# Reshaping a minibinder against a type I restriction enzyme R domain protein

The target was a Bacteroidota protein containing a type I restriction enzyme R protein N-terminal domain. The site spanned several strands and adjoining loops, with hydrophobic side chains, a pair of arginines and a run of aspartates.

Target sequence: MNLPDFEFKIKKENEKYQIFDRIRRTFVALTPEEWVRQNVVNHLIENLAYPANSIANEVSITYNKLKKRCDSIVYDDDFAPIVIAEYKAESVEITQTVFDQASVYNQKLNVPYLLISNGLVHLFCYVDRDNKKLLFFEQIPDYQSLITHRKSIS

Starting 68-residue minibinder: MTAEEILEALMEKYGGNPYDPDYDPHRRRAELAELALQLSDAEERREVHRAYKRVIREIDERLAREAQ

A model of the two together, with the target as the first chain:
């Protein structure tokens, strides 16, 4: 994991580990991908000042009659979705396929930013629909910088 | 549950009825997060946001009661 260490509530139930998700307010299965989500989400909140109540995990959407689940959504201060996040286990390389999946969500939701992370590499970009390109940030921005950037583009 | 409490809960546009014995605030929170993705109207989003915060408060209150 390429992030600061955090303390989590972890328990073992029926020989399986669970981790407490502070966003969903419940214990969930601790998988390699879930480990990445919990660390990235906690980094957003603790180090980048994202409000916890502006983040949702495992959000279902319907797109072209298909149901899909977004790994995380970040909302702005008007509860408009602004970031779609996708997480992979540390062993998974970040590839074009992951970006293609996020593009499907964006076609219907008009969400301006994408975050893709496997815990070692964290990619954050603005989706520039007018020029049909992705504009990558050097690092994940803090929440205030993100909101300021969003308003400067509108 | 009093009639006043029932009316207040039913007047909550997006939060659901917490006095329904089948009410699941975790499901309701997830539904509200999903609904916000589909809304384009700013006033509706603000109302969903208020309900989302209220549902989170209900979850936190239940967790506190369970810890006693």
């Amino acid at each position: 994991m390429n992030l600061p260490d955090f303390e989590f509530k972890i328990k073992k139930e029926n020989e399986k580990y669970q981790i407490f998700d502070r966003i969903r307010r419940t214990f969930v299965a601790l998988t390699p991908e879930e480990w990445v989500r919990q660390n990235v989400v906690n980094h957003l909140i603790e180090n980048l000042a994202y409000p916890a109540n502006s983040i949702a995990n495992e959000v279902s959407i319907t797109y072209n009659k298909l149901k899909k689940r977004c790994d995380s959504i970040v909302y702005d201060d008007d509860f408009a979705p602004i970031v779609i996040a996708e997480y992979k286990a540390e062993s998974v390389e970040i590839t074009q396929t992951v970006f293609d999946q996020a593009s499907v969500y964006n076609q219907k939701l008009n969400v301006p930013y994408l975050l893709i992370s496997n815990g070692l590499v964290h990619l954050f970009c603005y989706v520039d629909r007018d020029n049909k390109k992705l504009l990558f940030f050097e690092q994940i921005p803090d929440y205030q910088s993100l909101i300021t950037h969003r308003k400067s583009i509108s | 549950m009093t009639a006043e409490e029932i009316l207040e809960a039913l007047m909550e546009k997006y939060g659901g009825n917490p006095y329904d014995p089948d009410y699941d605030p975790h499901r309701r929170r997830a539904e509200l997060a999903e609904l916000a993705l589909q809304l384009s109207d700013a006033e509706e989003r603000r109302e969903v946001h208020r309900a989302y915060k209220r549902v989170i408060r209900e979850i936190d209150e239940r967790l506190a009661r369970e810890a006693q």

Binder helix 2 lay against the strands carrying target Val59, Ile61, Ile73 and Tyr75, while helix 3 ran from target Phe79 to Arg25. All structures and binding effects described here, however plausible, were predicted rather than measured. Each variant was made from the best design so far and compared with it, and every replacement was in the binder.

## Helix 2 and its neighbors

The variant p.Arg29Met replaced a helix 2 arginine that lay against target Arg24. It ranked higher and was carried forward. Met29 kept that contact, binder His26 moved its hydrogen bond from the backbone of target Arg24 to that of Arg25, and binder Arg45 reached target Phe79. Methionine probably preserved the packing without placing positive charges together.

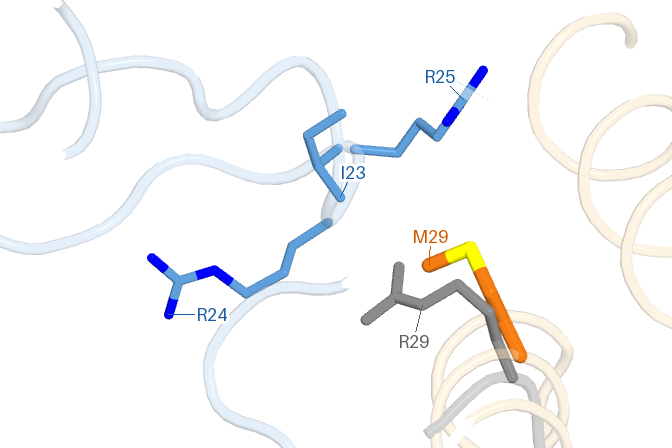
The replacement p.Arg29Met, with the old side chain gray, the new one orange, and target Ile23, Arg24 and Arg25 blue. Only one of the repeated predictions is pictured each time, with dashes for its possible hydrogen bonds; the description keeps to bonds found in a majority of the models.

In p.Ala9Arg + p.Gln38Phe, the helix 1 alanine had no lasting target contact, and the helix 2 glutamine only grazed target Thr62. The modelled interaction got stronger, and both replacements were kept. Arg9 found no steady partner, but Phe38 settled against target Ile61 and Tyr63, and binder Glu34 gained hydrogen bonding to target Thr62. Covering hydrophobic surface with a ring may have helped, although neither replacement was tested alone.

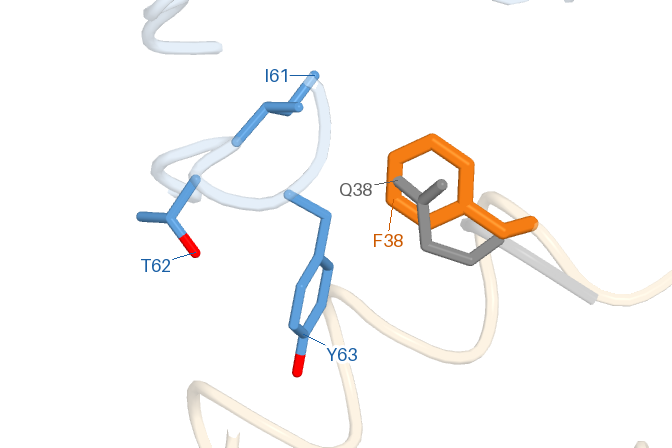
The replacement p.Gln38Phe beside target Ile61, Thr62 and Tyr63.

With p.Leu32Ile, a helix 2 residue that merely brushed target Phe79 was changed. The predicted loss was large, so Leu32 stayed. No reliable binding arrangement emerged. So marginal a contact did not explain this, though isoleucine branches close to the backbone and might have disturbed the helix.

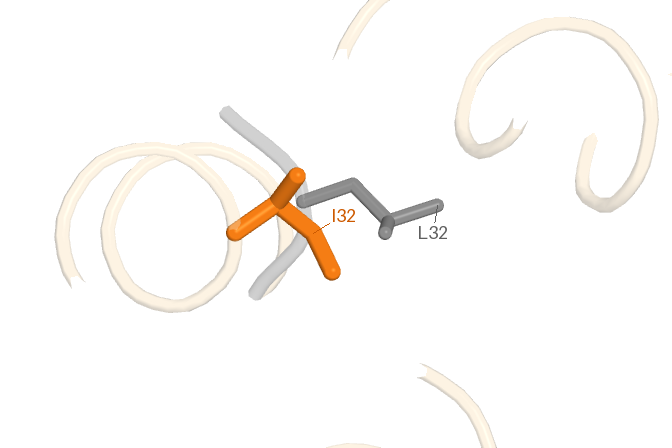
The replacement p.Leu32Ile, overlaid on the earlier design's pose.

The variant p.Arg27Ile + p.His49Phe altered a helix 2 arginine without a steady target partner and a helix 3 histidine resting on target Phe79. It ranked higher and became the best design so far. Ile27 remained uninvolved, whereas Phe49 touched target Asp77 as well as Phe79. Binder Lys13 gained a hydrogen bond to the backbone of target Ser60, and binder Arg46 met target Asp78, while binder Glu34 lost some contacts. Better aromatic packing was a plausible contributor.

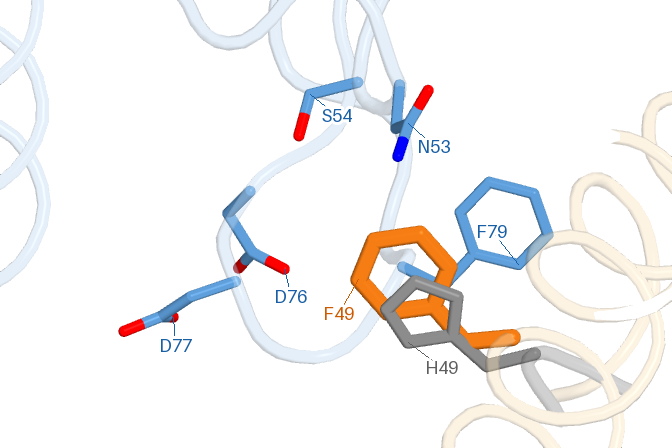
The replacement p.His49Phe near target Asp76, Asp77 and Phe79.

In p.Arg9Glu + p.Ala33Pro, the helix 1 arginine had no persistent contact, while the alanine's backbone in helix 2 hydrogen-bonded to target Tyr75. The pair was predicted to destabilize the complex greatly and was dropped. The binder could not be placed reliably. Proline lacks an amide hydrogen and may have distorted the helix, but the charge reversal could also have mattered.

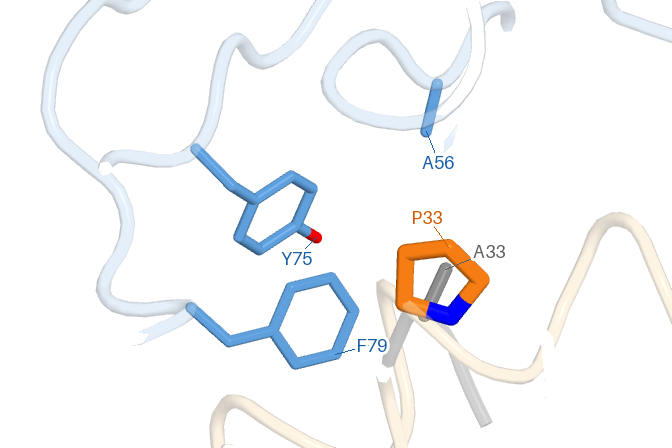
The replacement p.Ala33Pro with target Ala56, Tyr75 and Phe79.

## The target's Phe79 loop and adjoining strands

On helix 3, p.Arg46Leu + p.Tyr52His replaced an arginine salt-bridged to target Asp78 and a tyrosine lying against target Phe79. This variant ranked far lower and was discarded. It gave no dependable pose. Losing the charge pair, shrinking the ring, or both may have loosened the hold on this loop.

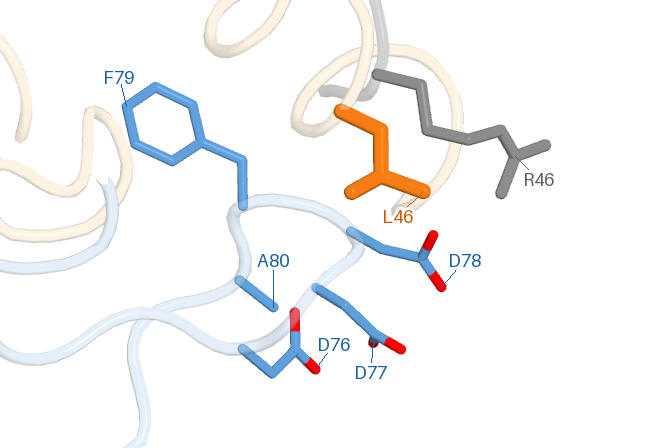
The replacement p.Arg46Leu, overlaid on the earlier pose near target Asp77, Asp78 and Phe79.

The variant p.Leu37Val changed the helix 2 leucine nestled among target Ile61, Ile73, Tyr75 and Pro81. The modelled interaction got much weaker, and leucine was retained. No new contacts could be assigned with confidence. Valine is also hydrophobic, but its shorter, differently branched shape probably fitted this hollow poorly.

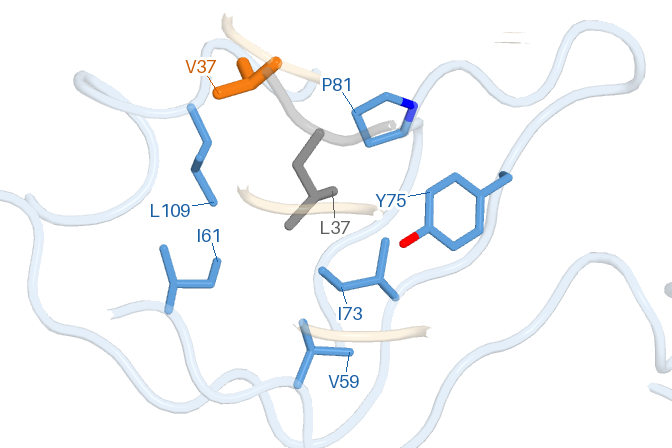
The replacement p.Leu37Val, overlaid on the earlier pose among target Ile61, Ile73, Tyr75 and Pro81.

In p.Phe38Glu + p.Tyr52Arg, the phenylalanine had covered target Ile61 and Tyr63, and the tyrosine had met target Phe79. A large predicted loss ruled the pair out. The binder's placement became uncertain, perhaps because charged groups are costly to bury against hydrophobic surfaces. The two effects could not be separated.

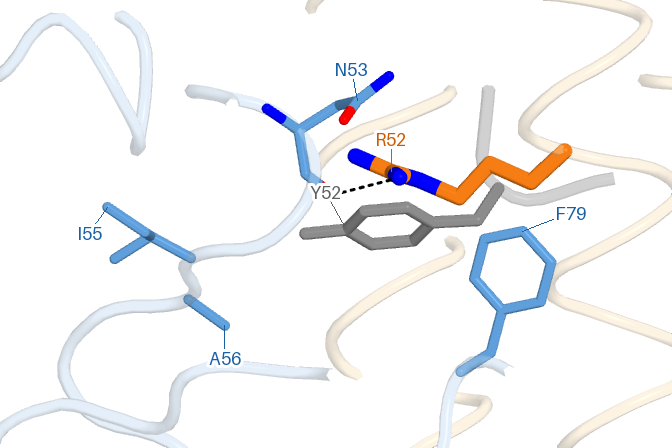
The replacement p.Tyr52Arg near target Asn53, Ile55, Ala56 and Phe79.

The variant p.Lys13Ser + p.Leu37Phe changed a helix 1 lysine hydrogen-bonded to target Ser60 and Thr62, along with the leucine in the hollow by target Ile73. It ranked far lower and was set aside. No trustworthy pose resulted. Serine may have been too short for those bonds, phenylalanine too bulky for the hollow, or both.

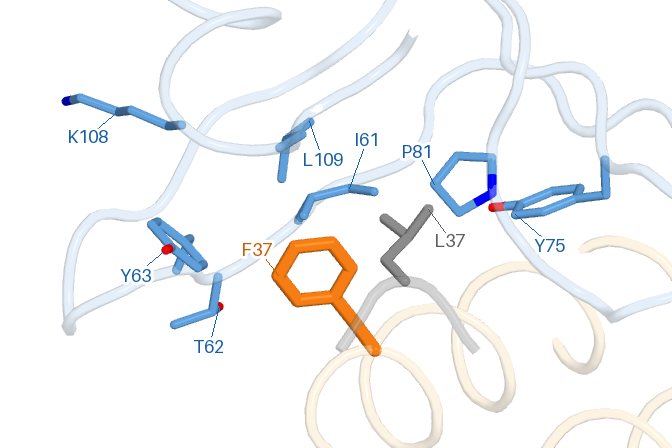
The replacement p.Leu37Phe with target Ile61, Tyr63, Tyr75 and Pro81.

With p.Tyr52Gln, the helix 3 ring against target Phe79 was replaced on its own. This was predicted to destabilize the complex severely, so Tyr52 stayed. The binder again lacked a well-defined position. Together with the histidine and arginine variants, this suggested that the position needed a large aromatic surface.

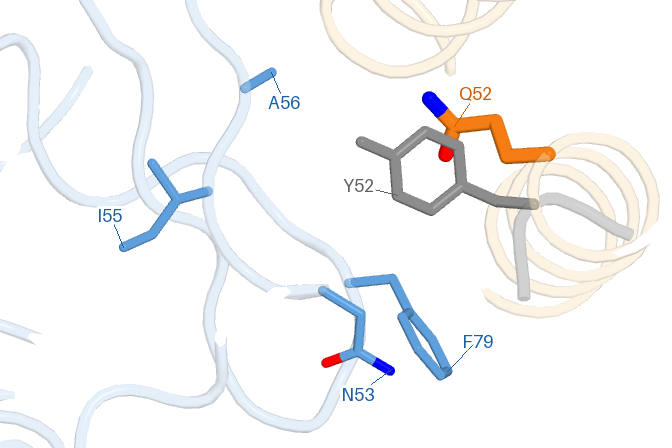
The replacement p.Tyr52Gln near target Asn53, Ile55, Ala56 and Phe79.

## Along the contact faces of helices 2 and 3

Early in helix 2, p.His26Gln replaced a histidine that leaned on target Arg25 and hydrogen-bonded to its backbone. The ranking was essentially unchanged, and His26 was retained. Gln26 preserved the hydrogen bond without the packing, suggesting that the ring itself added little.

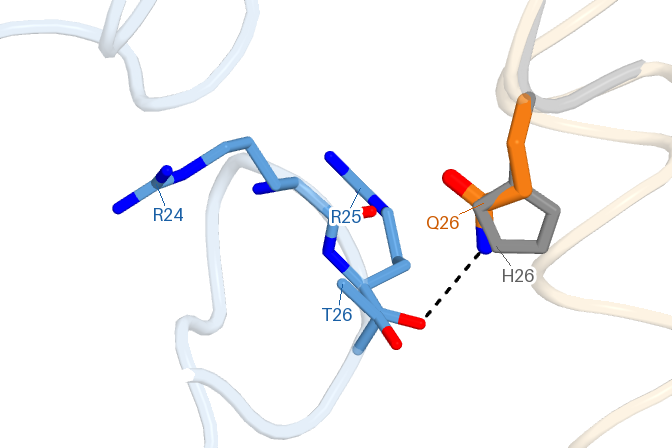
The replacement p.His26Gln beside target Arg24, Arg25 and Thr26.

In p.Glu34Phe + p.Leu37Ile, both on helix 2, the glutamate had skimmed target Ser60, Ile61 and Thr62, and the leucine had occupied the hydrophobic hollow. The modelled interaction got far weaker, and neither replacement was kept. The binder shifted: Phe34 met target Val59, Ser60, Ile61 and Lys68, while Ile37 kept target Ile73 and Pro81 but lost Ile61 and Tyr75. Binder Phe38 also lost target Ile61. The new ring's contacts apparently could not offset the disturbed fit.

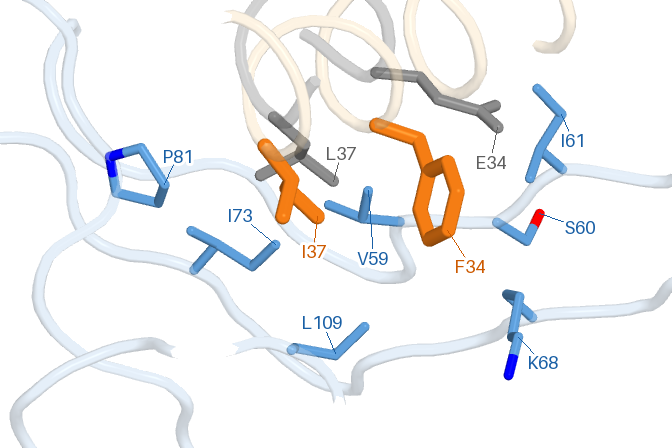
The variant p.Glu34Phe + p.Leu37Ile with target Val59, Ser60, Ile61, Lys68, Ile73 and Pro81.

The variant p.Phe49Ala changed the helix 3 residue touching target Asp77 and Phe79. It brought a large predicted loss and was dropped. No convincing pose was found, probably because a methyl group could not cover the loop as the ring had.

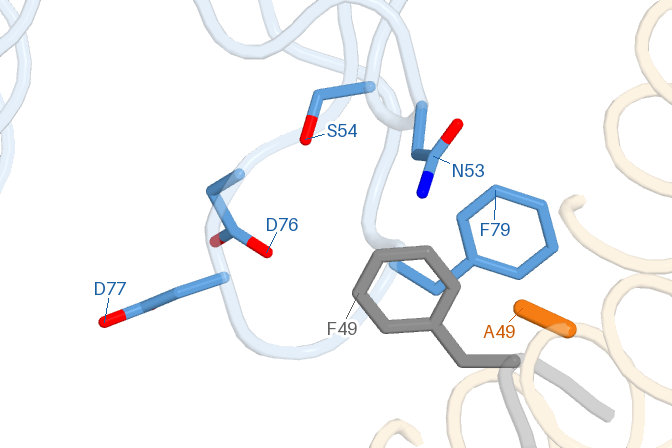
The replacement p.Phe49Ala, overlaid on the earlier pose near target Asp76, Asp77 and Phe79.

With p.Glu31Met, a helix 2 glutamate lacking any steady target contact was replaced. The variant ranked higher and became the best design so far. Met31 made no lasting contact either, so the contacts did not explain the predicted gain. An effect on the binder's own fold or charge was possible.

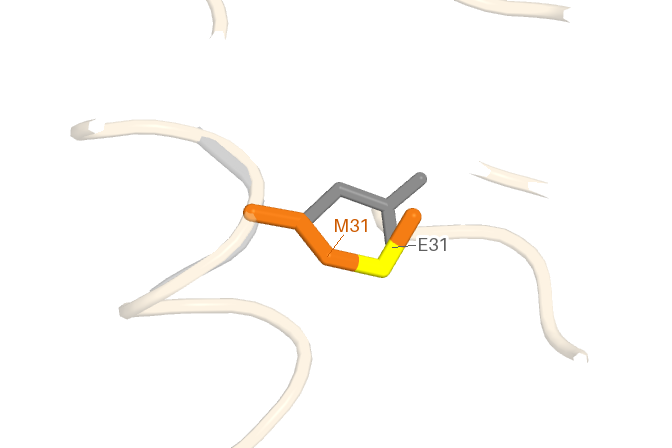
The replacement p.Glu31Met, with no target residue close enough to draw.

## Around the rim of the interface

On helix 3, p.Val48Leu + p.Leu63Arg replaced a valine against target Phe79 and a leucine against target Arg25. The pair was predicted to destabilize the complex and was not kept. Leu48 still met target Phe79. Arg63 touched target Phe20 and Arg25 but sat close to target Lys9, and binder Ile56 lost target Arg25. Repulsion between positive charges was a likely factor, though the larger Leu48 could have contributed.

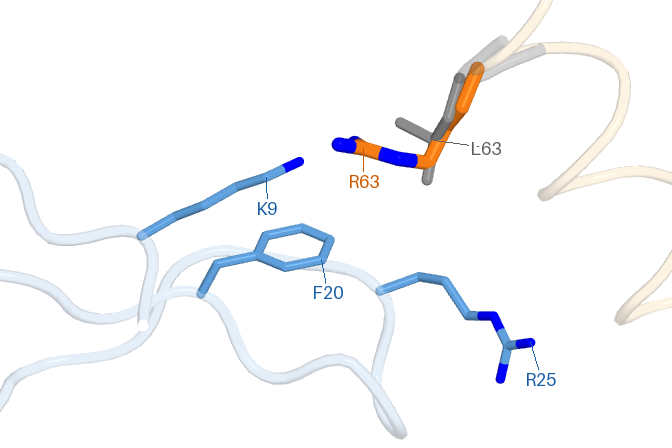
The replacement p.Leu63Arg with target Lys9, Phe20 and Arg25.

The variant p.Arg9His changed the helix 1 arginine, which by then lightly brushed target Tyr63 and Asn64. It ranked about level, so Arg9 stayed. His9 hydrogen-bonded to the backbone of target Thr62 and lay against target Tyr63. These added contacts may only have repaid the cost of displacing water.

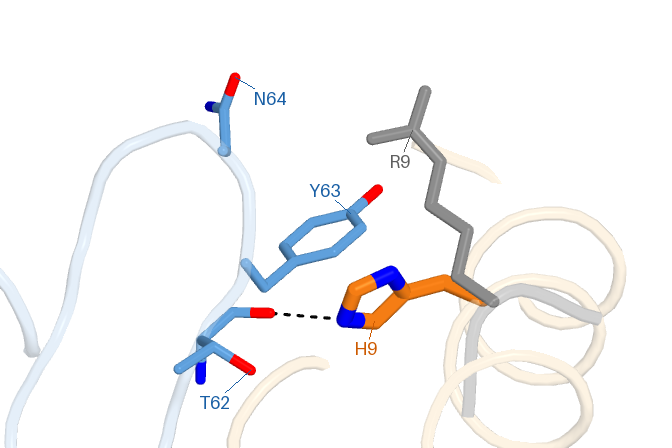
The replacement p.Arg9His beside target Thr62, Tyr63 and Asn64.

In p.Phe49Trp, the helix 3 ring on target Asp77 and Phe79 was enlarged. The modelled interaction got weaker, and Phe49 was retained. Trp49 kept target Phe79 but lost Asp77, and binder Arg46 no longer packed against target Asp78. Given the alanine result, this position seemed to favor a ring of phenylalanine's size.

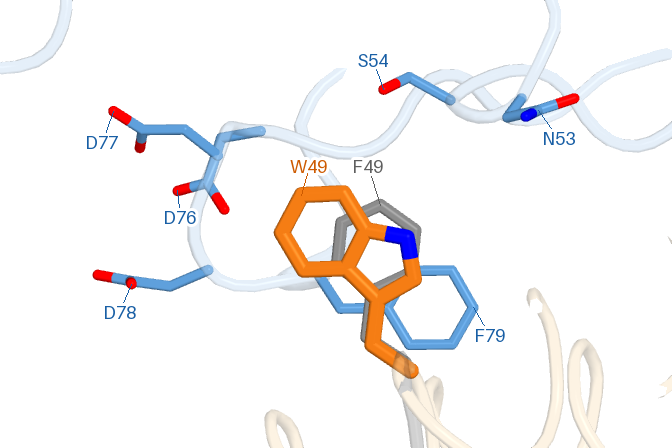
The replacement p.Phe49Trp near target Asp77, Asp78 and Phe79.

On helix 2, p.Glu34Asp + p.Phe38Arg replaced a glutamate hydrogen-bonded to the backbone of target Thr62 and the ring covering target Ile61 and Tyr63. The variant ranked lower and was discarded. Both new side chains only grazed the strand. Binder Met1 lost target Tyr63, and binder Lys13 lost its hydrogen bond to target Thr62. Shorter reach and reduced hydrophobic cover could each have contributed.

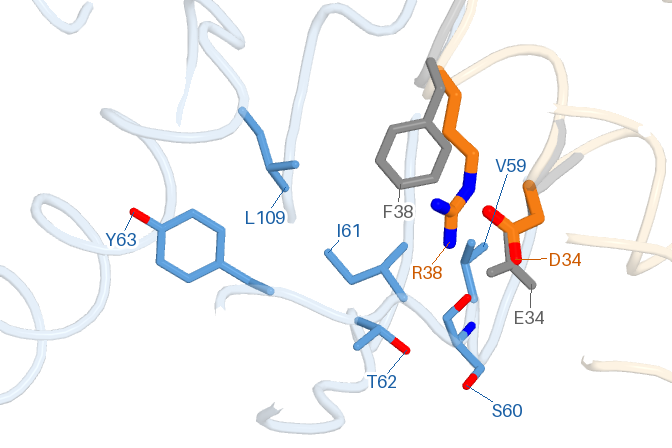
The variant p.Glu34Asp + p.Phe38Arg with target Val59, Ser60, Ile61, Thr62 and Tyr63.

## The whole interface

The best design overall carried p.Ala9Arg + p.Arg27Ile + p.Arg29Met + p.Glu31Met + p.Gln38Phe + p.His49Phe. It ranked far higher than the start, and its interface was predicted with confidence.

Final sequence: MTAEEILERLMEKYGGNPYDPDYDPHIRMAMLAELALFLSDAEERREVFRAYKRVIREIDERLAREAQ

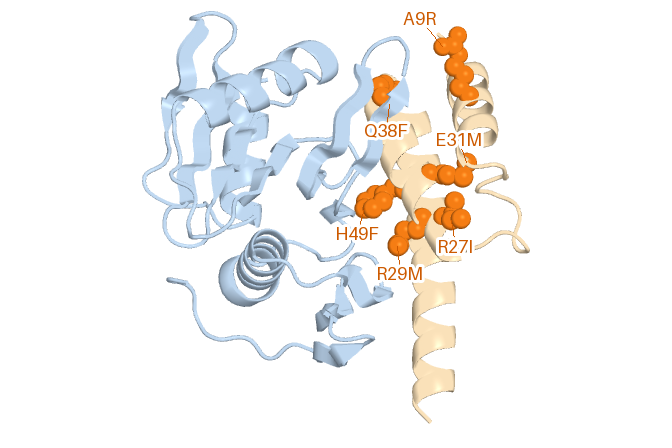
The final complex, with the target pale blue, the binder pale orange and side chains differing from the start as orange spheres.

The predictions favored a binder with closely fitted hydrophobic side chains in two areas. On helix 2, Leu37 filled the hollow formed by target Ile61, Ile73, Tyr75 and Pro81, while Phe38 covered target Ile61 and Tyr63. On helix 3, the aromatic Phe49 and Tyr52 joined Val48 around target Phe79.

Around these, the favored design placed uncharged Met29 against target Arg24, paired binder Arg46 with target Asp78, and paired binder Asp60 with target Arg25. Binder Lys13 and Glu34 supplied long polar side chains for the strand bearing target Thr62, and binder position 26 accepted either histidine or glutamine as a hydrogen-bonding group.

In the binder, the predictions argued against branching near the backbone at positions 32 and 37, a much smaller or larger residue at 49, and losing the ring at 52. With less certainty, because they came in pairs, proline at 33, charged residues at 38 and a positive charge at 63 also looked best avoided.